# Designing a minibinder for translation initiation factor IF-1 1

The target is translation initiation factor IF-1 1.

Target sequence: MSKEDMIELEGVVIEMLPESRFRVRLDNNMEILAYGSGKMKMHRIRVLLGDRVTVEMSPYDLTKGRINFRHPTANPGAGPRPSHHHRR

Starting minibinder sequence: MSIVELIREAAERIGEDLSPEEEKRIFKEMVRNGPEYPKLSREERRAFKKLFVMNYMVLRNQGAATPEMEERFRRLMRKMASQ

Computed backbone of the complex, before any changes:
Amino acid sequence: MSKEDMIELEGVVIEMLPESRFRVRLDNNMEILAYGSGKMKMHRIRVLLGDRVTVEMSPYDLTKGRINFRHPTANPGAGPRPSHHHRR
Amino acid sequence: MSIVELIREAAERIGEDLSPEEEKRIFKEMVRNGPEYPKLSREERRAFKKLFVMNYMVLRNQGAATPEMEERFRRLMRKMASQ
């Protein structure tokens, strides 16, 4: 099974879970469990609630996927109206 | 309108602009014409995979996916990956 078999879908992070896991609502309104890629962790890319992401999924398991890209927002960094208390 | 143009238009509208009836019609066309799909550009393949998978997920969630549909889904995914 090659990497070319994988499918990329887009959605929004609706819940942050322990151990770098996230609940993502895909554009078809289906919810899946997603986890951060090792590549994003290595590049210190943080995924936050409300971020639009691309999830890589196997056609053999459509209940979970791997976040491989975080889409830029109009206000990169913390997303919509973040709390500013923890970076002081 | 060609199947390629239909796929492209639907992919740009999926989830926001397409009615359930339009999505269902396009999905049926994709399933029926899967083995005979013309050679698609990279962008068109991406749109097709997205639309097809998203609609298939909804069908599975509703309990409407048959073993035949699962087999056809996997065949279409393999065909798209080999192009």
């Amino acid at each position: 099974m090659s990497k070319e078999d994988m499918i990329e879908l887009e959605g929004v992070v609706i819940e942050m879970l322990p151990e770098s896991r996230f609940r993502v609502r895909l554009d078809n309104n289906m919810e899946i469990l997603a986890y951060g890629s090792g590549k994003m962790k290595m590049h210190r890319i943080r995924v936050l609630l409300g971020d639009r992401v691309t999830v890589e999924m196997s056609p053999y398991d459509l209940t979970k996927g791997r976040i491989n890209f975080r889409h830029p927002t109009a206000n990169p960094g913390a997303g919509p109206r973040p709390s500013h208390h923890h970076r002081r | 309108m060609s199947i390629v143009e239909l796929i492209r238009e639907a992919a740009e509208r999926i989830g926001e602009d397409l009615s359930p009836e339009e999505e269902k019609r396009i999905f049926k066309e994709m399933v029926r014409n899967g083995p005979e799909y013309p050679k698609l550009s990279r962008e068109e393949r991406r749109a097709f995979k997205k639309l097809f998978v998203m609609n298939y997920m909804v069908l599975r969630n509703q309990g409407a996916a048959t073993p035949e549909m699962e087999e056809r889904f996997r065949r279409l995914m393999r065909k798209m990956a080999s192009q």

Every structure and outcome described here is a model's prediction, and none is an experimental result.

## Gly15 to Tyr, Met57 to Ile, Arg74 to Trp

As a result of these binder changes, predicted affinity is lost relative to the parent, the best design so far and here the starting sequence. Aromatic rings enter a loop and helix 4, and a branched side chain enters helix 3. Neither design is placed reliably on the target, so contacts cannot explain the loss.

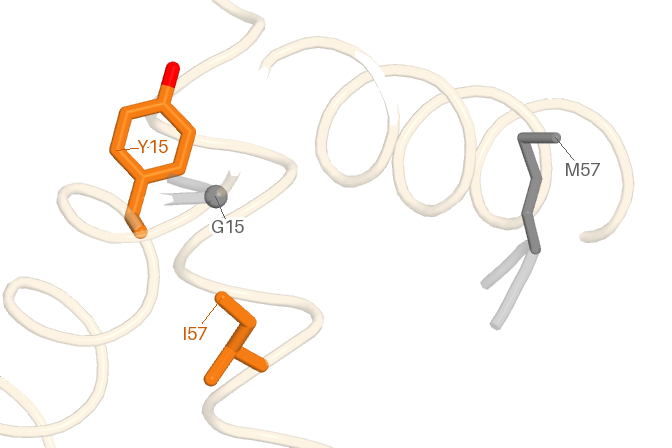
Met57 to Ile and Gly15 to Tyr, with the parent laid onto the candidate's pose, old side chains gray and new ones orange; target residues, blue elsewhere, are too distant to draw. These views use one predicted model apiece and draw its polar contacts as dashes; the text goes by what most predictions agree on, which may be fewer bonds.

## Met57 to Phe, Asn61 to Tyr, Phe73 to Trp

The predicted effect of these changes is reduced engagement of the target. Larger aromatic groups on helices 3 and 4 offer more surface to bury, but no dependable binding arrangement emerges, and the parent stays.

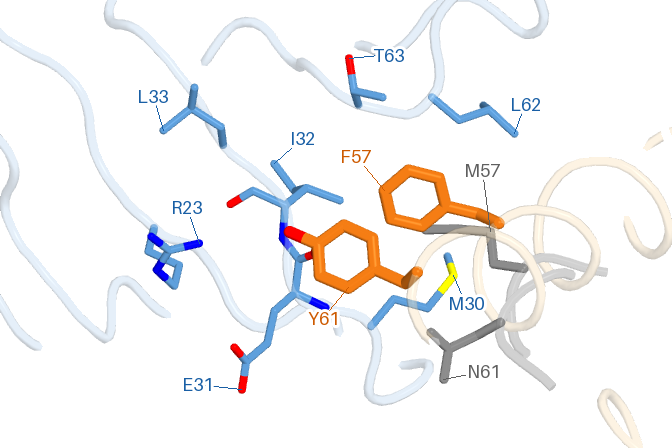
Met57 to Phe and Asn61 to Tyr, near target Met30, Ile32, Leu62 and Thr63.

## Lys50 to Asn, Val58 to Ala, Ala81 to His

For this candidate, computed affinity declines. Helix 3 gives up a positive charge and some hydrophobic bulk, while helix 4 gains an imidazole ring. The binder's placement remains uncertain, and the changes are dropped.

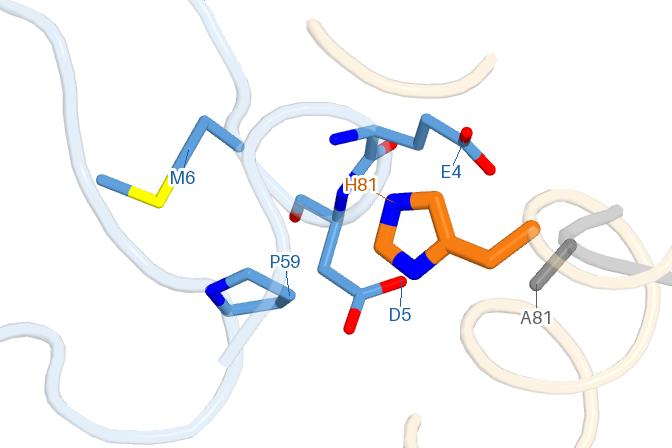
Ala81 to His near target Glu4, Asp5, Met6 and Pro59, with the parent laid onto the candidate's pose.

## Val53 to Leu, Met57 to Ile, Arg74 to Ile

In this candidate, the modelled interaction is weakened. The changes reshape nonpolar side chains on helix 3 and replace a charge on helix 4 with hydrocarbon. The greasier surface yields no well-defined complex and is not kept.

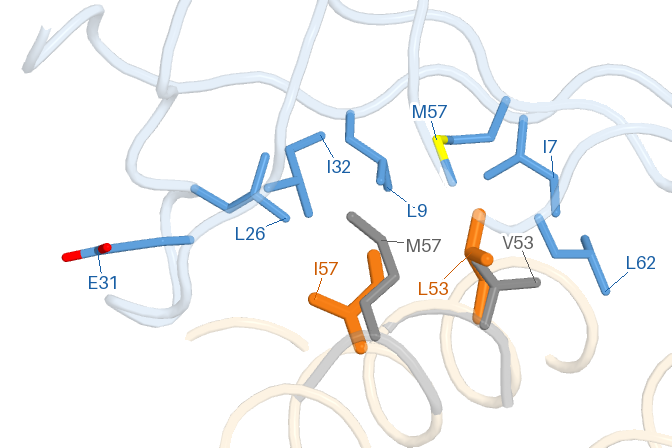
Met57 to Ile and Val53 to Leu near target Ile7, Leu26, Met57 and Leu62, with the parent superposed.

## Met54 to Phe, Met57 to Gln, Met77 to Ala

Weaker binding is computed for replacing these methionines. Flexible nonpolar side chains on helices 3 and 4 become a ring, an amide and a methyl group. Without a trustworthy pose the cause is unclear, and the parent stands.

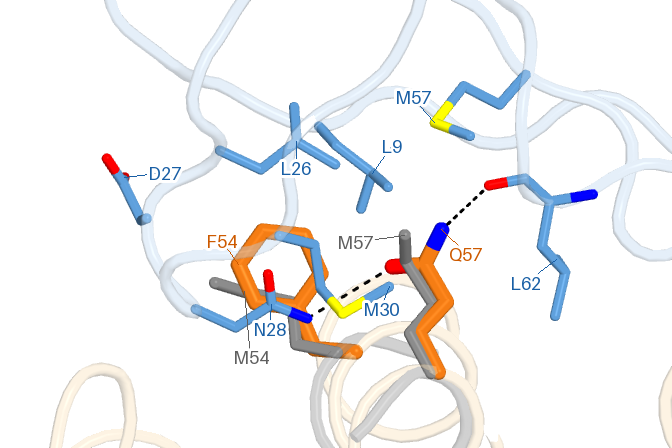
Met57 to Gln and Met54 to Phe, near target Leu9, Leu26, Asn28 and Met30.

## Lys50 to Val, Met57 to Ser, Phe73 to Trp

These changes cost predicted affinity and are set aside. Valine and serine generally favor helices less than the residues they replace, so helix 3 may suffer, but there is no settled interface against which to judge them or the tryptophan.

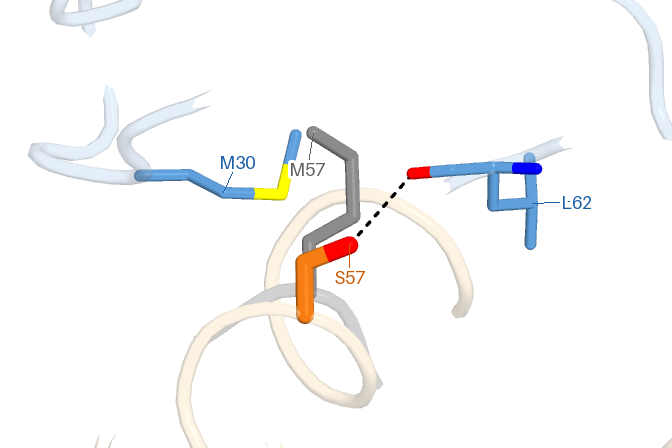
Met57 to Ser near target Met30 and Leu62, with the parent superposed.

## Lys49 to Tyr, Arg74 to Ala, Ala81 to Leu

With these changes, modelled engagement falls below that of the parent, which is retained. Helices 3 and 4 trade positive charges for more nonpolar character, and the binder still finds no definite site.

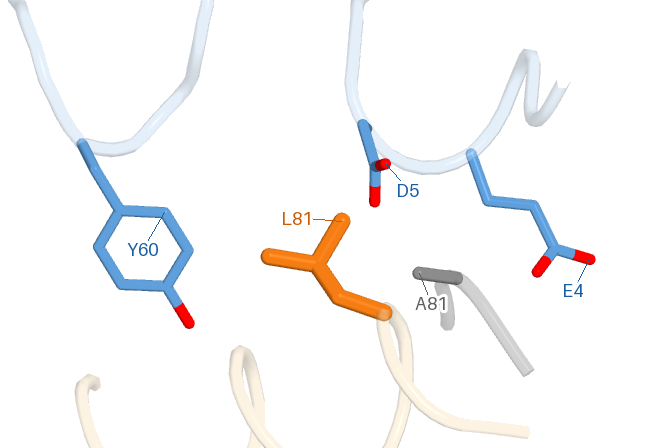
Ala81 to Leu near target Glu4, Asp5 and Tyr60, with the parent superposed.

## Gly15 to Arg, Met54 to His, Phe73 to Gln

For this combination, predicted affinity drops. The loop acquires a charge, and hydrophobic positions on helices 3 and 4 turn polar. The complex is too uncertain to interpret, and the starting design remains the parent.

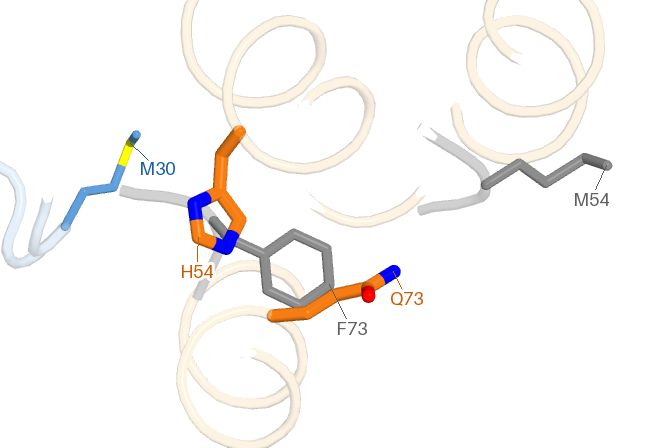
Met54 to His and Phe73 to Gln, shown with target Met30 and the superposed parent.

## Lys50 to Tyr, Val53 to Ala, Val58 to Asn

In this candidate, the interaction is predicted to weaken. All the changes lie on helix 3, which gains a ring but loses the branched hydrocarbon of its valines. No contacts can be assigned reliably, and nothing is carried forward.

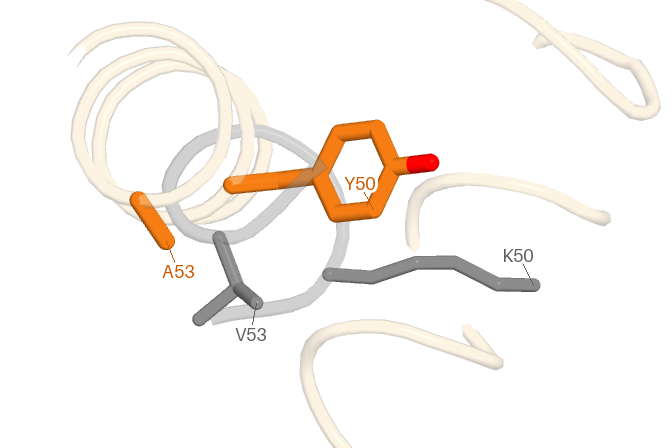
Lys50 to Tyr and Val53 to Ala, with the parent superposed and no target residue near enough to draw.

## Arg8 to Pro, Val58 to Pro, Met77 to Phe

Tighter binding is computed for these changes, and the candidate becomes the parent. The binder now takes a defined position. Pro58 on helix 3 rests against target Met30, and Phe77 on helix 4 lies against target Ile7 and Pro59. Pro8 on helix 1 makes no lasting contact.

A phenyl ring plausibly suits the nonpolar patch formed by the target's strand isoleucine and loop proline. Proline usually disturbs a helix, so the new prolines may also alter the binder's shape. Because the changes arrive together, none earns the credit alone.

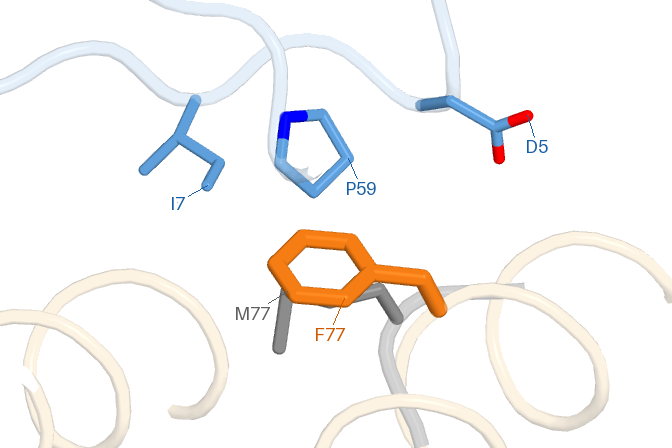
Met77 to Phe, with target Asp5, Ile7 and Pro59.

## Val53 to Leu, Pro58 to Leu, Phe73 to Leu

As a result of these leucine substitutions, much predicted affinity is lost, and the parent stays. In the parent, Val53 meets target Ile7 and Leu62, Pro58 meets target Met30, and Phe73 meets target Pro59. The candidate no longer docks reliably. Since every position remains nonpolar, shape appears to matter as well as hydrophobicity.

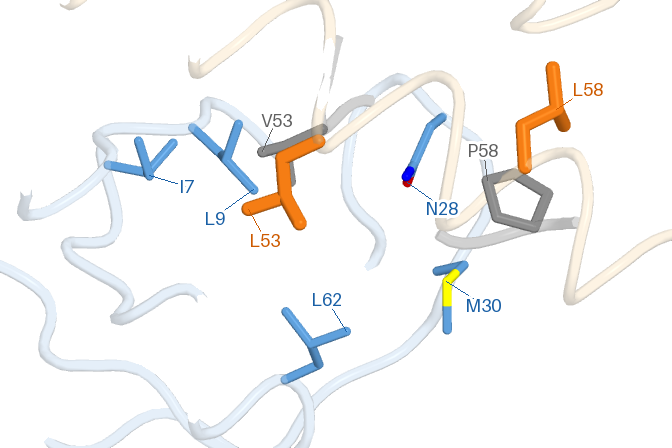
Val53 to Leu and Pro58 to Leu, with target Ile7, Leu9, Asn28, Met30 and Leu62.

## Lys39 to Arg, Gln62 to Met, Phe73 to Tyr

The predicted effect is sharply reduced engagement, and the changes are discarded. Lys39 on helix 2 and Gln62 on helix 3 have no persistent target contacts in the parent, whereas Phe73 touches target Pro59. The defined pose disappears, and the contacts do not reveal which change is responsible.

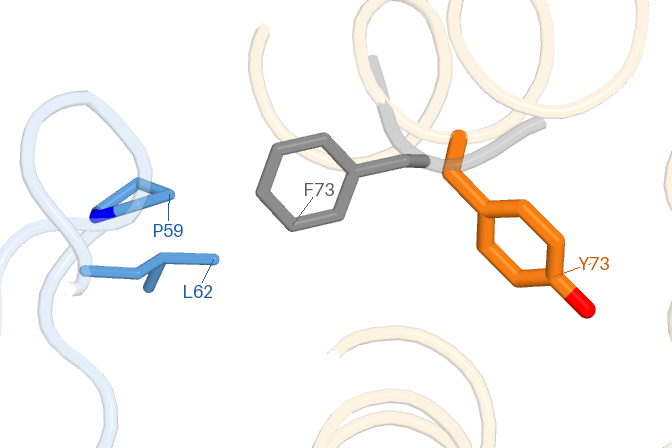
Phe73 to Tyr near target Pro59 and Leu62, with the candidate laid onto the parent's pose.

## Asn55 to Ile, Glu71 to Arg, Phe73 to Tyr

For this candidate, predicted affinity improves greatly, making it the new parent. Tyr73 keeps the ring contact with target Pro59 and adds a hydrogen bond to that residue's backbone, as a hydroxyl is well suited to do. Ile55 and Arg71 make no steady contact. Elsewhere, the backbone of binder Gly15 gains a hydrogen bond to target Asn29, binder Met57 reaches the target's own Met57, and binder Arg74 settles against target Tyr60.

The tyrosine's hydrogen bond is an attractive explanation, but the same change belongs to the preceding, much poorer candidate. Its accompanying changes evidently matter.

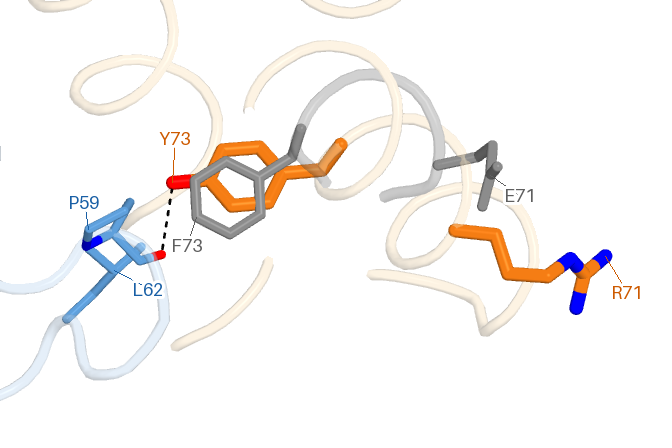
Phe73 to Tyr and Glu71 to Arg, with target Pro59 and Leu62.

## Glu12 to Gly, Pro20 to Ala, Phe52 to Leu

In this candidate, the modelled interaction is strengthened, and all the changes are carried forward. These positions, on helices 1, 2 and 3, hold no steady target contact before or after. Yet binder Phe77 now also touches target Tyr60, and the backbone of binder Arg78 forms a hydrogen bond to that tyrosine. The benefit is probably indirect, perhaps through an adjustment in how the helices sit together.

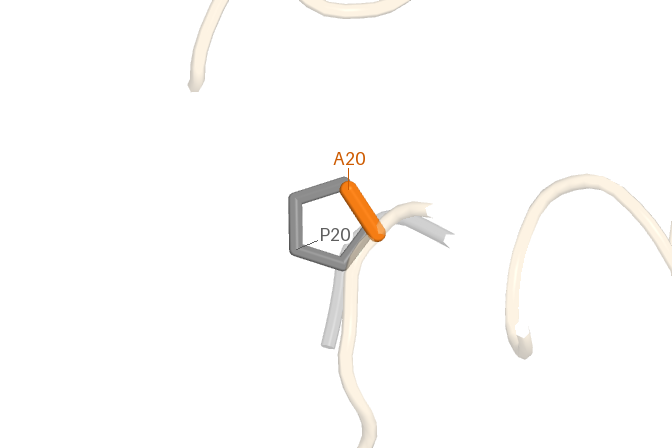
Pro20 to Ala, with no target residue close enough to draw.

## Met1 to Pro, Glu23 to Ala, Arg72 to Gln

Weaker binding is computed for these changes, so the parent remains. The altered residues, at the amino terminus and on helices 2 and 4, do not engage the target in either design. Nevertheless, binder Phe77 exchanges its contact with target Tyr60 for one with target Asp5. The hydrogen bonds from binder Arg60 to the target Leu62 backbone and from the binder Arg78 backbone to target Tyr60 also vanish. Positions outside the interface again seem to influence its fit.

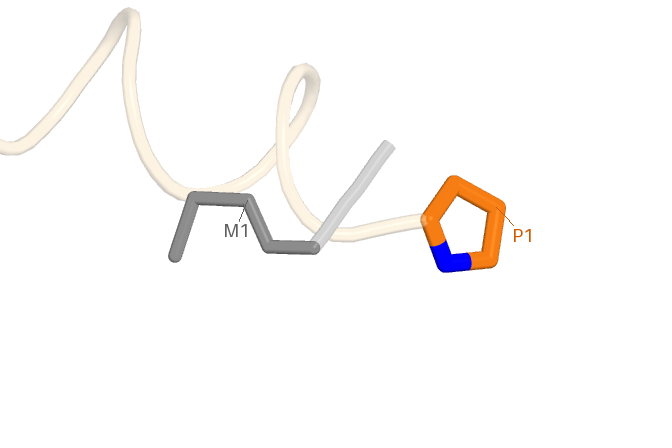
Met1 to Pro, with no target residue within drawing range.

## Ile14 to Gln, Val53 to Phe, Tyr73 to Leu

These changes bring a large loss of predicted affinity and are not kept. In the parent, loop residue Ile14 leans on target Asn28, Val53 fits against target Ile7 and Leu62, and Tyr73 holds target Pro59. The candidate has no reliable pose. Leucine cannot supply the tyrosine's hydrogen bond, and phenylalanine may crowd the valine's site, though these effects cannot be separated.

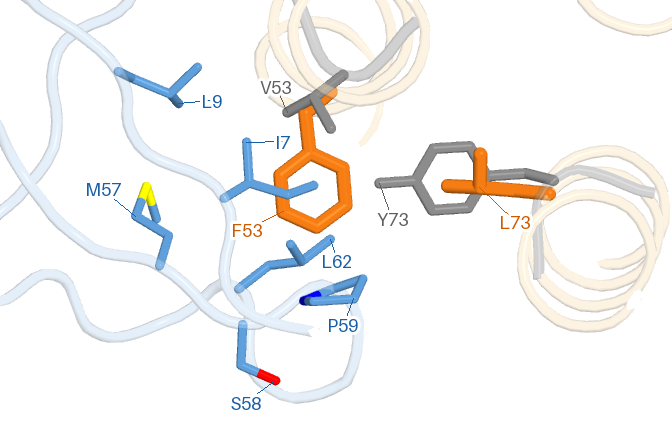
Val53 to Phe and Tyr73 to Leu, with target Ile7, Leu9, Pro59 and Leu62.

## Asn33 to Ala, Pro58 to Asn, Phe77 to Ile

Modelled engagement is greatly reduced relative to the parent, which stands. Asn58 forms a hydrogen bond to target Asn28 but gives up the proline's contact with target Met30. Ile77 retains target Pro59 and Tyr60 but no longer reaches target Ile7. Position 33 on helix 2 makes no steady contact either way.

Binder Arg60 also releases target Leu62, and binder Arg78 loses its backbone bond to target Tyr60. The new polar contact apparently cannot repay these losses.

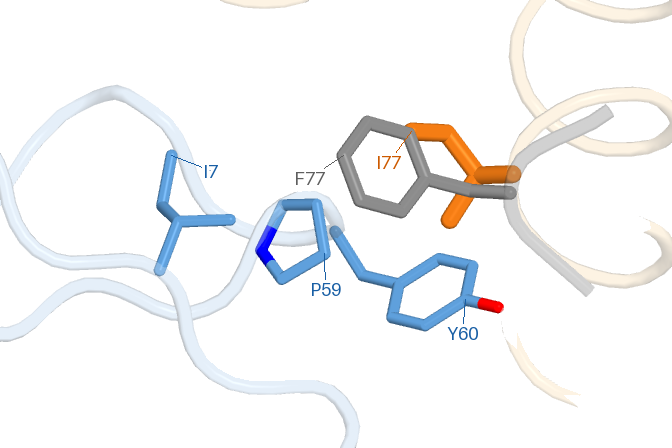
Phe77 to Ile, with target Ile7, Pro59 and Tyr60.

## Arg74 to Lys, Phe77 to Ile, Ala81 to Leu

For these helix 4 changes, computed affinity declines, and the parent is retained. Lys74 keeps the charge but not the contact with target Tyr60, suggesting that arginine's reach or flat guanidinium group suits that ring. Ile77 again misses target Ile7. Leu81 presses on target Asp5, which alanine only grazes, but binder Arg60 loses its hold on target Leu62, and binder Tyr73 no longer packs against target Pro59.

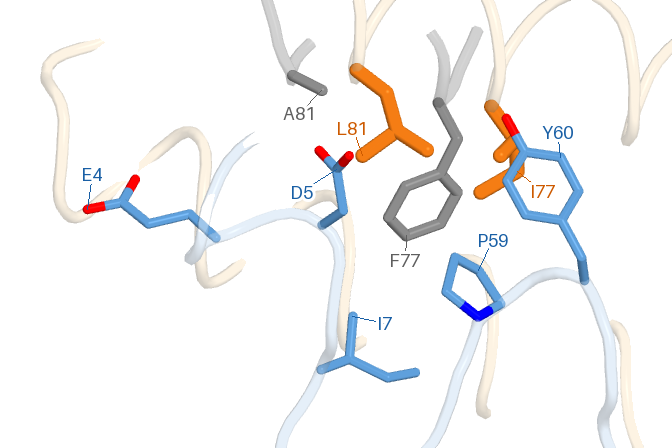
Phe77 to Ile and Ala81 to Leu, with target Asp5, Ile7, Pro59 and Tyr60.

## Met57 to Ile, Arg74 to Asp, Ala81 to Leu

In this candidate, the predicted interaction is severely weakened, and the changes are dropped. Binder Ile57 keeps contact with target Met30, Met57 and Leu62 but loses target Leu26, plausibly because it is shorter than methionine. Asp74 only brushes target Tyr60. Leu81 now meets target Asp5 and Tyr60, while binder Phe77 loses that tyrosine and binder Arg60 lets go of target Leu62. Added bulk at position 81 again fails to offset the accompanying losses.

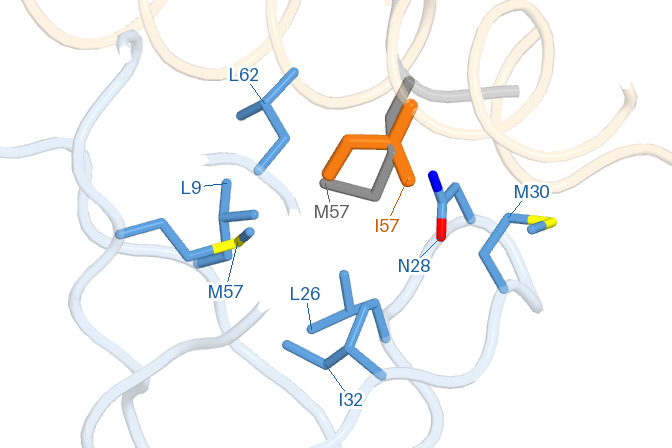
Binder Met57 to Ile, with target Leu26, Met30, Met57 and Leu62.

## The resulting design and what the target favors

The best design is the candidate that introduces Glu12 to Gly, Pro20 to Ala and Phe52 to Leu. It inherits Arg8 to Pro, Val58 to Pro and Met77 to Phe, followed by Asn55 to Ile, Glu71 to Arg and Phe73 to Tyr. Its predicted binding is far better than the starting design's, and its interface is modelled with confidence.

Final sequence: MSIVELIPEAAGRIGEDLSAEEEKRIFKEMVRNGPEYPKLSREERRAFKKLLVMIYMPLRNQGAATPEMERRYRRLFRKMASQ

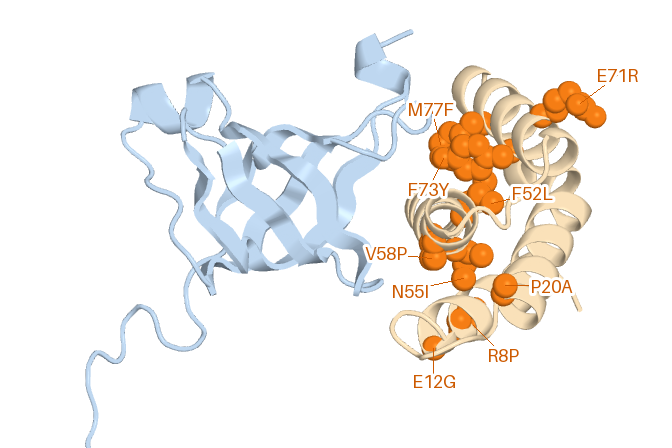
The whole final complex, with the target pale blue, the binder pale orange and side chains that differ from the start as orange spheres.

The predictions favor a binder whose helix 3 fits closely over the target's nonpolar strand residues and neighboring loops. A long, flexible Met57 reaches target Leu26, Met30, Met57 and Leu62. A compact Val53 meets target Ile7 and Leu62, while Pro58 and Asn61 cover target Met30. Binder Lys50 and Met54 lie on target Leu9, and Ile14, Gly15 and Met54 engage the target stretch from Asp27 to Asn29.

The target loop from Pro59 to Leu62 appears to favor aromatic rings and arginines. Binder Tyr73 combines packing with a hydrogen bond to the target Pro59 backbone, and Phe77 spans target Ile7, Pro59 and Tyr60. Binder Arg74 and the Arg78 backbone hold target Tyr60, while Tyr56 and Arg60 lie against target Leu62. The bond from Arg60 to that leucine's backbone is missing in every poorer variant of the final design that retains a defined pose.

The predictions disfavor combinations that enlarge binder position 53, replace Met57 or Pro58, remove the ring at 73 or 77, or shorten Arg74. Added hydrophobic bulk is no guarantee of improvement, and positions outside the interface cannot be assumed neutral. Since every candidate carries several changes, these preferences are inferences from combinations rather than isolated effects of single residues.